Designing a minibinder for a bdelloid SRCR domain-containing protein

Burying greasy side chains favors association, while burying polar groups without partners carries a cost. This site on an SRCR domain-containing protein from Bdelloidea poses both problems, since its helices and strands mix hydrophobic patches with charged residues. The binder has 67 residues arranged in three helices. All structures here are modelled, so every binding effect is a prediction rather than a measurement.

Target sequence: MMSHSILLLSITVLLSITNTHGNQRDSGLGRMLKSIDKTCTNIHSLLTYQRKIVNITITKEAPVRIKVDMELTTPQSPTLKQHFSVEGMICHNGFDRNAAQAACRSKNKKLQMFSTNYEWEASSTDLHDKCYFEYNSDPFVVPCEFILDNFSCTSDATSLNDCTYTPLFQHQCMNDMHVGIGCA

Starting binder: MSVREQAADIIGKISAIGSIILDNKENKEMVEAFKEYLDRIVEKALPELKEDVKDFSEEVIEYIKNS

Modelled complex:
């Protein structure tokens, strides 16, 4: 008689095996890939990119809006690099004078002020603005969201590229957790 | 643009954007924006690809919803 633990392990293994099988040939993905002589087996691997952030630029100061340029690679074509960018806001966690200073310096300006809460502009409507994702210069319009968090910069940083931060979209931020800067 | 070139372009853009939407799947407005974008891609696709692009788009959306 199989123990309860052995039976549970057997069921878990069977579910895992069945979850890894796909029929690429009978799917829209399969037919699209066949058109380019590729045989990728599932949606998960297709949606899994290695992302390398290559540039961060300031597109707005209050609240701060950034454009993050990145190179995308896939396991199937590791030498083929594709360009993608996302636009969004910075979370306030860890954001201090050094980070604000780095942001202004990247624009060849001096920091005048910064804030880590919503007191910047009571009339600001930027939280309802649209942002842009771009694939090879083809824009996709989205709501502006938080995209990076926990900036840590040295006092001599000259751009946000000189800092550390969280991986893209790895944050717990919402609503009024944005930052603002004033450069001059 | 050839059928092969368009298929590669569509696979690339849907998968790149889809990976970002997957990271943000709880954001209903962003997911709806993606669905509208996919509909435009299907509409503009070459006749030879249109049904395949439509089916692919639906599979990506279903994957995102179920992940």
């Amino acid at each position: 008689m199989m123990s309860h633990s052995i039976l549970l392990l057997s069921i878990t293994v069977l579910l895992s095996i069945t979850n890894t099988h796909g029929n690429q040939r009978d799917s829209g993905l399969g037919r699209m890939l066949k058109s380019i002589d590729k045989t990728c087996t599932n949606i998960h691997s297709l949606l899994t990119y290695q992302r390398k952030i290559v540039n961060i630029t300031i597109t707005k100061e209050a609240p701060v809006r950034i454009k993050v340029d990145m190179e995308l690679t896939t396991p199937q074509s590791p030498t083929l690099k594709q360009h993608f960018s996302v636009e969004g806001m910075i979370c306030h966690n860890g954001f201090d004078r050094n980070a604000a200073q780095a942001a202004c310096r990247s624009k060849n300006k001096k920091l005048q002020m910064f804030s880590t809460n919503y007191e910047w502009e009571a009339s600001s409507t930027d939280l309802h603005d649209k942002c842009y994702f771009e694939y090879n210069s083809d824009p996709f319009v989205v709501p502006c969201e938080f995209i990076l968090d926990n900036f840590s910069c040295t006092s001599d940083a000259t751009s946000l590229n000189d800092c550390t931060y969280t991986p893209l979209f790895q944050h717990q931020c919402m609503n009024d957790m944005h930052v603002g800067i004033g450069c001059a | 643009m050839s059928v092969r070139e368009q298929a590669a372009d569509i696979i690339g853009k849907i998968s790149a954007i889809g990976s970002i939407i997957l990271d943000n799947k709880e954001n209903k407005e962003m997911v709806e924006a993606f669905k509208e974008y996919l509909d435009r891609i299907v509409e503009k696709a070459l006749p030879e690809l249109k049904e395949d692009v439509k089916d692919f788009s639906e599979e990506v959306i279903e994957y995102i919803k179920n992940s």

Each candidate is made from, and compared with, the parent sequence, meaning the best design so far. Edits always refer to the binder.

Is the candidate with p.Ile20Thr and p.Tyr63Trp predicted to bind worse than the parent sequence? Result: Yes, it is worse, and is set aside. In helix 1, Ile20 rests against the target's Phe84, Phe133 and Phe169, whereas the smaller, polar threonine reaches only Phe84. In helix 3, tryptophan keeps Tyr63's packing but loses its hydrogen bond to target His44. Several binder contacts with target Phe140 also vanish. Poorer hydrophobic packing is a plausible cause, but neither edit is isolated.

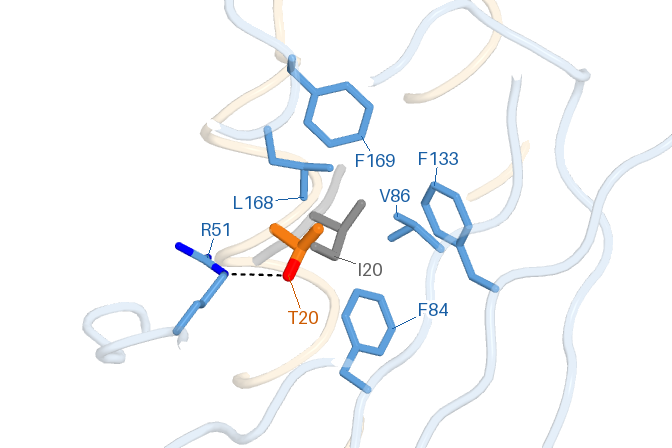
The p.Ile20Thr site near target Phe84, Phe133 and Phe169, with the old side chain gray, the new one orange and target residues blue. Each close-up shows one of several predicted models, with close polar atoms joined by dashes; the description keeps to bonds found in a majority of the models.

Compare p.Ile20Leu with the parent sequence: which is predicted to bind more tightly? Result: Neither; they look equivalent, so the parent stays. Leucine touches the same phenylalanines and adds target Arg51, suggesting that hydrophobic bulk matters more here than exact branching.

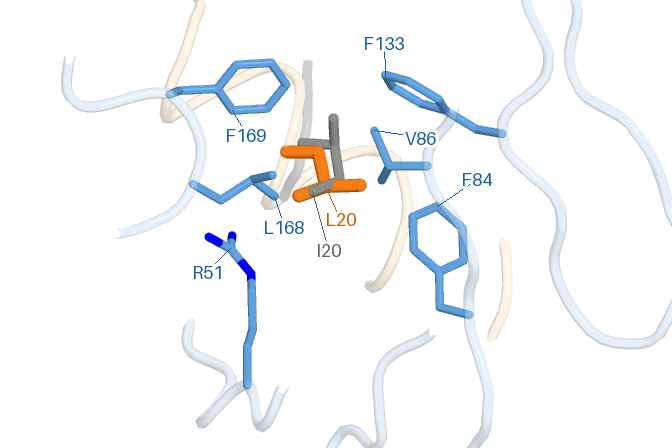
The p.Ile20Leu site near target Arg51, Phe84, Phe133 and Phe169.

Do p.Ile10Val and p.Asp52Glu together improve predicted binding? Result: No, they are roughly neutral and are not kept. Valine in helix 1 still meets target Met32. Glutamate in helix 3 retains packing on target Arg31 and Met32 but gives up aspartate's salt bridge to Arg31, which therefore seems dispensable.

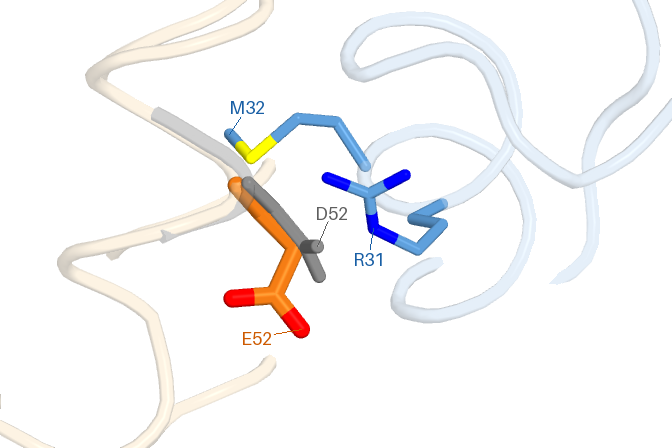
The p.Asp52Glu site beside target Arg31 and Met32.

Is the modelled interaction likely to be reinforced by p.Ile21Val with p.Asp52Asn? Result: No, likely undermined, and the parent stands. The shorter valine in helix 1 loses target Phe140, while uncharged asparagine lets go of target Arg31 and Met32. The binder also sits differently, so the loss cannot be assigned to either edit.

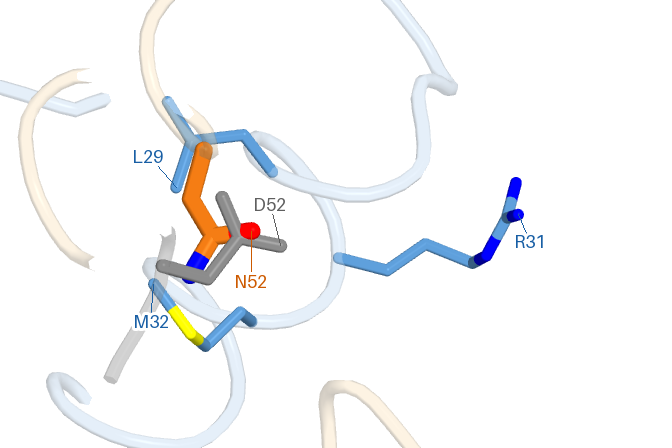
The p.Asp52Asn site near target Leu29, Arg31 and Met32.

Is p.Asp55Leu a predicted improvement over the parent sequence? Result: No, it is on par and is not adopted. This helix 3 position trades a salt bridge with target Arg31 for packing against it. Arginine's hydrocarbon stem can accommodate a nonpolar neighbor, which may offset the lost charge pair.

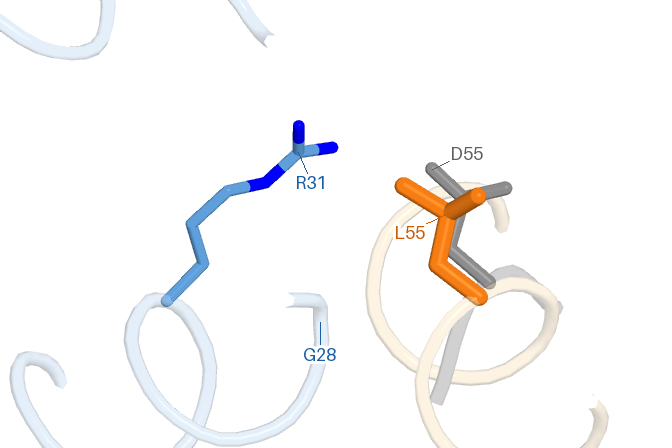
The p.Asp55Leu site near target Gly28 and Arg31.

What does p.Leu49Thr do to the modelled interaction? Result: Nothing notable; the parent stays. Leu49 in helix 3 only grazes target Met32 and Ser35, and threonine makes no lasting contact, so there is probably little to lose.

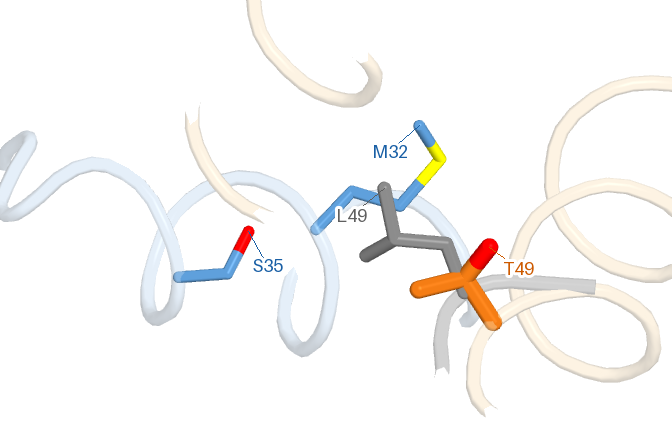
The p.Leu49Thr site near target Met32 and Ser35.

Is the candidate with p.Asn27Tyr and p.Asp52Leu expected to bind worse than the parent sequence? Result: Yes, it is worse, and is dropped. Asn27, in the loop after helix 1, hydrogen-bonds to target Glu145; tyrosine merely leans on it. Leucine abandons target Arg31 and Met32 and just brushes Leu29. Binder Arg4 also loses target Ile36 and Asp37, and binder Ile10 loses Met32. Either edit could be responsible.

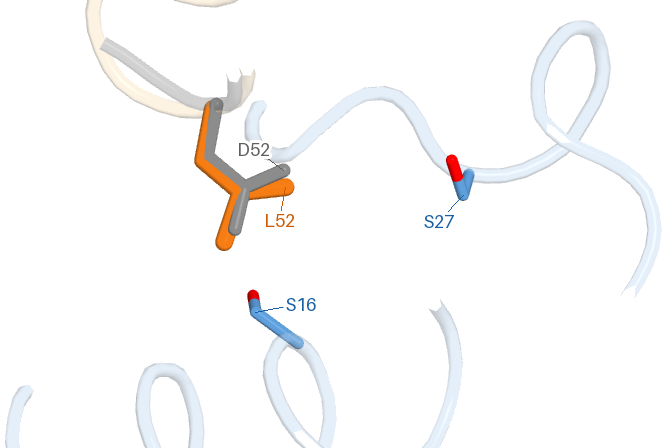
The p.Asp52Leu site with target Ser16 and Ser27, the old binder overlaid on the new pose.

Which is predicted to bind more tightly, p.Tyr63Phe or the parent sequence? Result: Neither, so tyrosine remains. Phenylalanine preserves packing on target Ile43, His44 and Leu47 without the hydrogen bond to His44. The ring appears to matter more than the hydroxyl, so losing this bond alone is unlikely to explain the earlier tryptophan candidate.

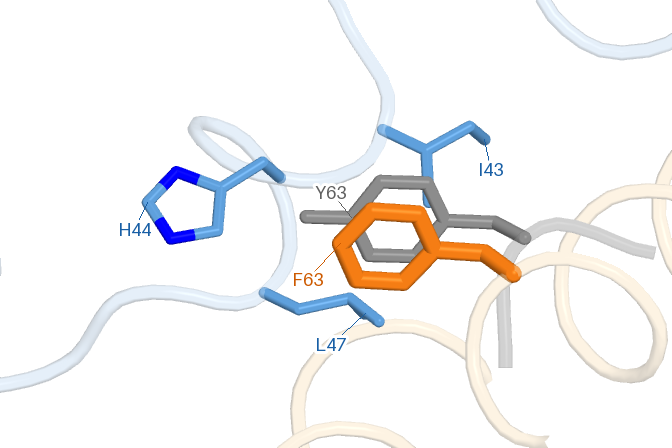
The p.Tyr63Phe site against target Ile43, His44 and Leu47.

Does p.Val60Ile improve predicted binding? Result: No, it is roughly neutral and is not kept. Isoleucine in helix 3 settles against target Ile43 and Leu47, which valine only skims. However, binder Phe56 loses target Ile43 and binder Ile20 loses target Phe133, so gains and losses may cancel.

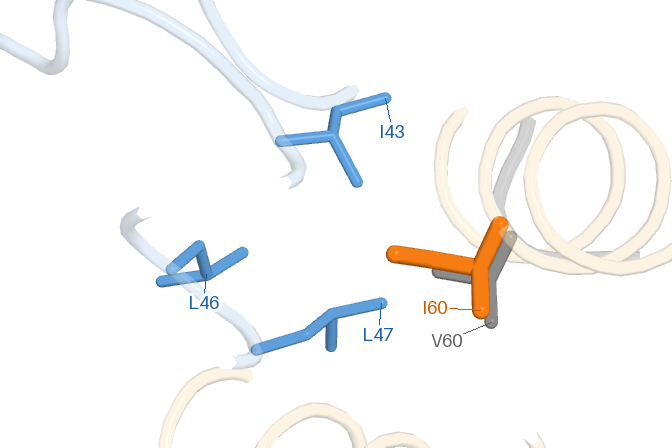
The p.Val60Ile site near target Ile43, Leu46 and Leu47.

Is the modelled interaction likely to be reinforced by p.Asn27Leu? Result: No, likely severely undermined, and the parent stands. Leucine cannot reproduce asparagine's hydrogen bond to target Glu145, and no reliable binding arrangement emerges. Asparagine may supply a needed polar partner or shape the binder's loop; the contacts cannot distinguish these explanations.

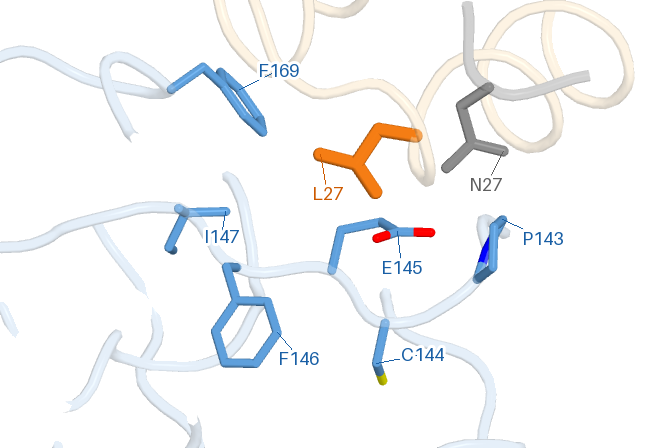
The p.Asn27Leu variant overlaid on the parent's pose, near target Pro143, Glu145 and Phe169.

Is the candidate with p.Gly18Glu and p.Phe34Trp a predicted improvement? Result: No, it is a large step backward and is discarded. In the parent, Gly18 in helix 1 lies just within reach of target Leu47, and Phe34 in helix 2 contacts target Phe140. The candidate cannot be placed with confidence. Both edits add bulk and one adds charge, so crowding or a buried carboxylate could be at fault.

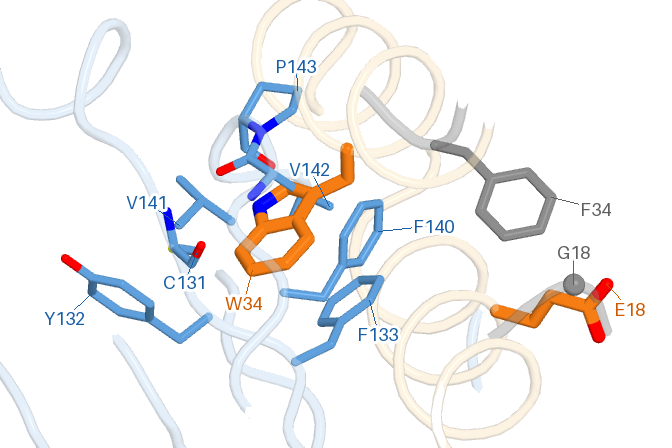
The p.Phe34Trp and p.Gly18Glu variant overlaid on the parent's pose, with target Phe133, Phe140 and Val142.

What does p.Met30Val do to the modelled interaction? Result: Nothing notable; methionine stays. Valine in helix 2 keeps target Glu145 but falls short of Phe133. Binder Ile17 shifts from target Phe84 to Phe133, and binder Ser15 loses its hydrogen bond to target Tyr49 as other contacts form, apparently an even exchange.

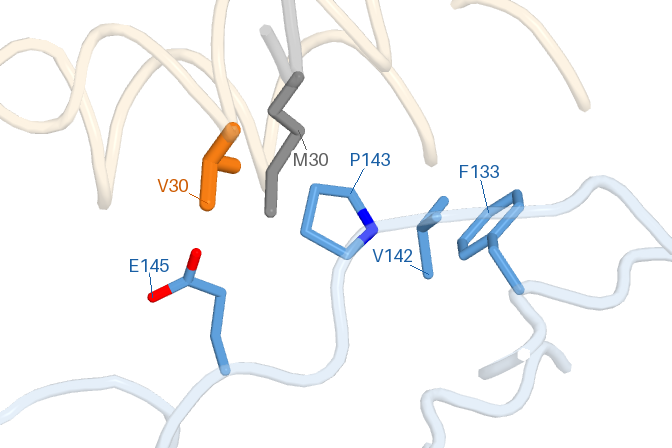
The p.Met30Val site near target Phe133, Pro143 and Glu145.

Is p.Ile10Val alone predicted to bind worse than the parent sequence? Result: No, it is equivalent, and the parent stays. Both side chains meet target Met32, so isoleucine's extra carbon seems unnecessary.

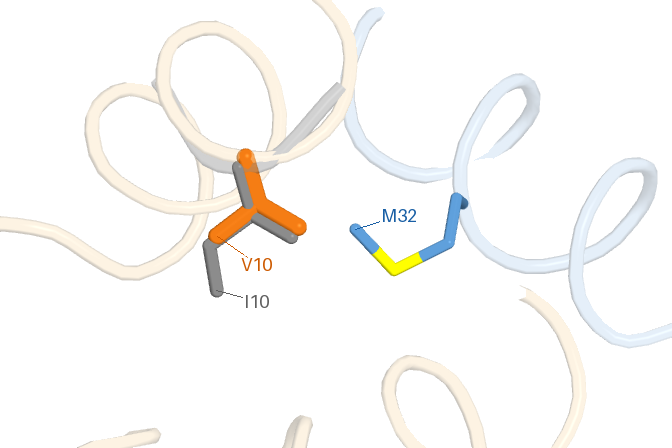
The p.Ile10Val site beside target Met32.

Compare p.Lys13Tyr with the parent sequence: which is expected to bind more tightly? Result: Neither, so lysine remains. Lys13 in helix 1 lies against target Tyr135 and forms a salt bridge with Asp138. Tyrosine packs against both, perhaps compensating for the lost charge. Binder Ile21, Ala33 and Phe34 lose target Phe140, as in the first candidate, but here without an evident penalty.

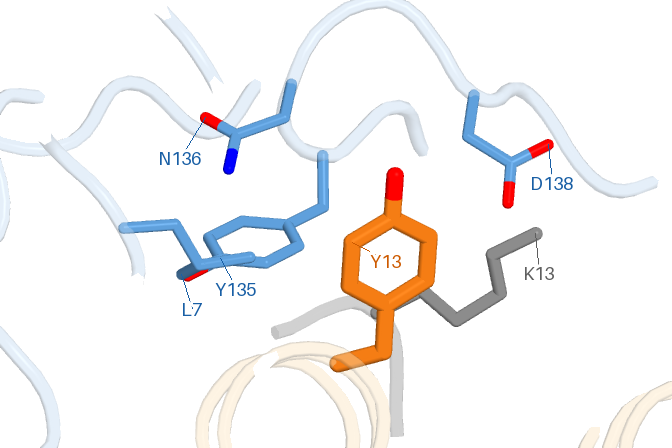
The p.Lys13Tyr site near target Tyr135, Asn136 and Asp138.

Do p.Ile20Leu and p.Val60Thr together improve predicted binding? Result: No, they make it far worse and are dropped. Leucine keeps the target phenylalanines and adds Val86, but threonine loses valine's light touch on target Ile43 and Leu47, and the binder changes position. Since p.Ile20Leu alone is neutral, suspicion falls on the polar threonine in hydrophobic surroundings, or on the combination.

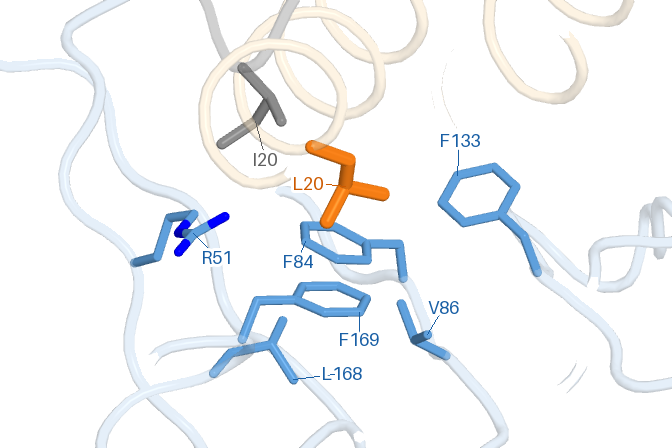
The p.Ile20Leu site near target Phe84, Val86, Phe133 and Phe169, the old binder overlaid on the new pose.

Is the modelled interaction likely to be reinforced by p.Ala16Val with p.Asp55Glu? Result: Yes, likely reinforced, and this candidate becomes the parent sequence. Ala16 in helix 1 touches only target Tyr135, whereas valine also reaches Tyr49, Leu72 and Phe84. Glutamate preserves the salt bridge to target Arg31. Filling a hydrophobic hollow is a plausible explanation, although neither edit is tested alone.

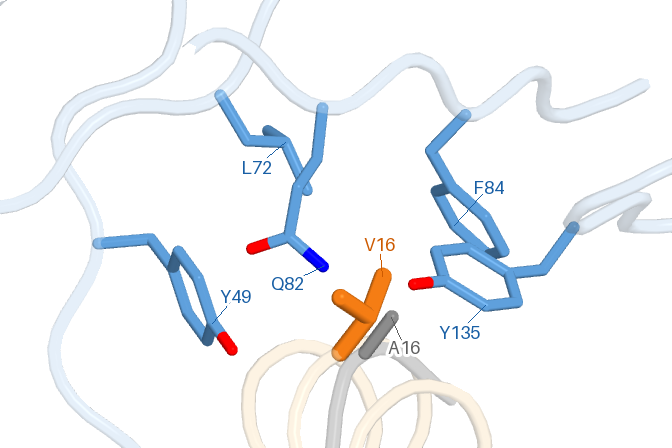
The p.Ala16Val site among target Tyr49, Leu72, Gln82, Phe84 and Tyr135.

Is p.Ile17Ala a predicted improvement over this parent sequence? Result: Yes, a large improvement, and it is carried forward. Alanine in helix 1 retains isoleucine's contacts with target Phe84 and Phe140. Meanwhile, binder Ile20 gains target Met70, binder Ile21 gains target Phe133, and binder Asp23 gains target Phe169. Removing bulk may let the helix seat more snugly.

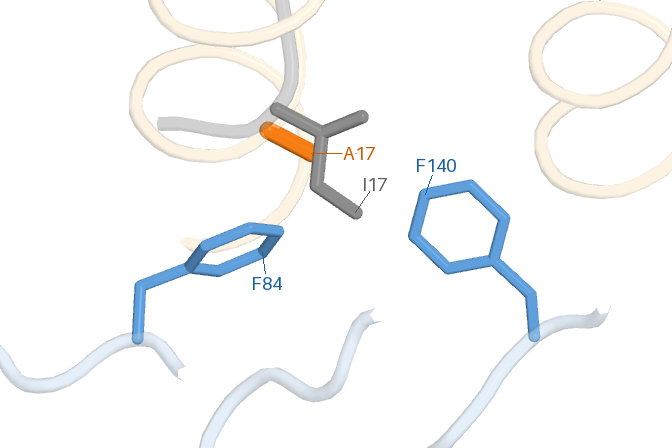
The p.Ile17Ala site against target Phe84 and Phe140.

The best design overall carries p.Ala16Val, p.Ile17Ala and p.Asp55Glu. It has a confidently modelled interface and is predicted to bind far better than the starting binder.

Final binder: MSVREQAADIIGKISVAGSIILDNKENKEMVEAFKEYLDRIVEKALPELKEDVKEFSEEVIEYIKNS

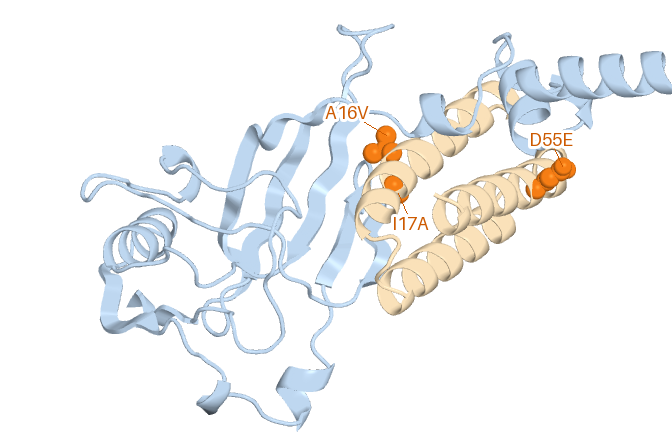
The final complex, with the target pale blue, the binder pale orange and side chains that differ from the start as orange spheres.

For this target, the predictions favor a closely fitted hydrophobic face on binder helix 1: valine at 16 toward target Tyr49, Leu72, Phe84 and Tyr135, a small alanine at 17, and isoleucine or leucine at 20 among the target's phenylalanines. In helix 3, they favor valine or isoleucine at 60 and tyrosine or phenylalanine at 63, facing target Ile43 and Leu47. Binder Arg4, Ile11, Tyr37, Phe56 and Glu59 also support the modelled interface, but remain untested.

The predictions also favor keeping binder Asn27 beside target Glu145 and an acidic residue at 52, while the salt bridges from binder positions 13 and 55 each look replaceable. Avoid leucine at 27 and isoleucine's bulk at 17 beside Val16. On weaker evidence from paired edits, be wary of threonine at 20 or 60, shortening Ile21, and enlarging Gly18 or Phe34.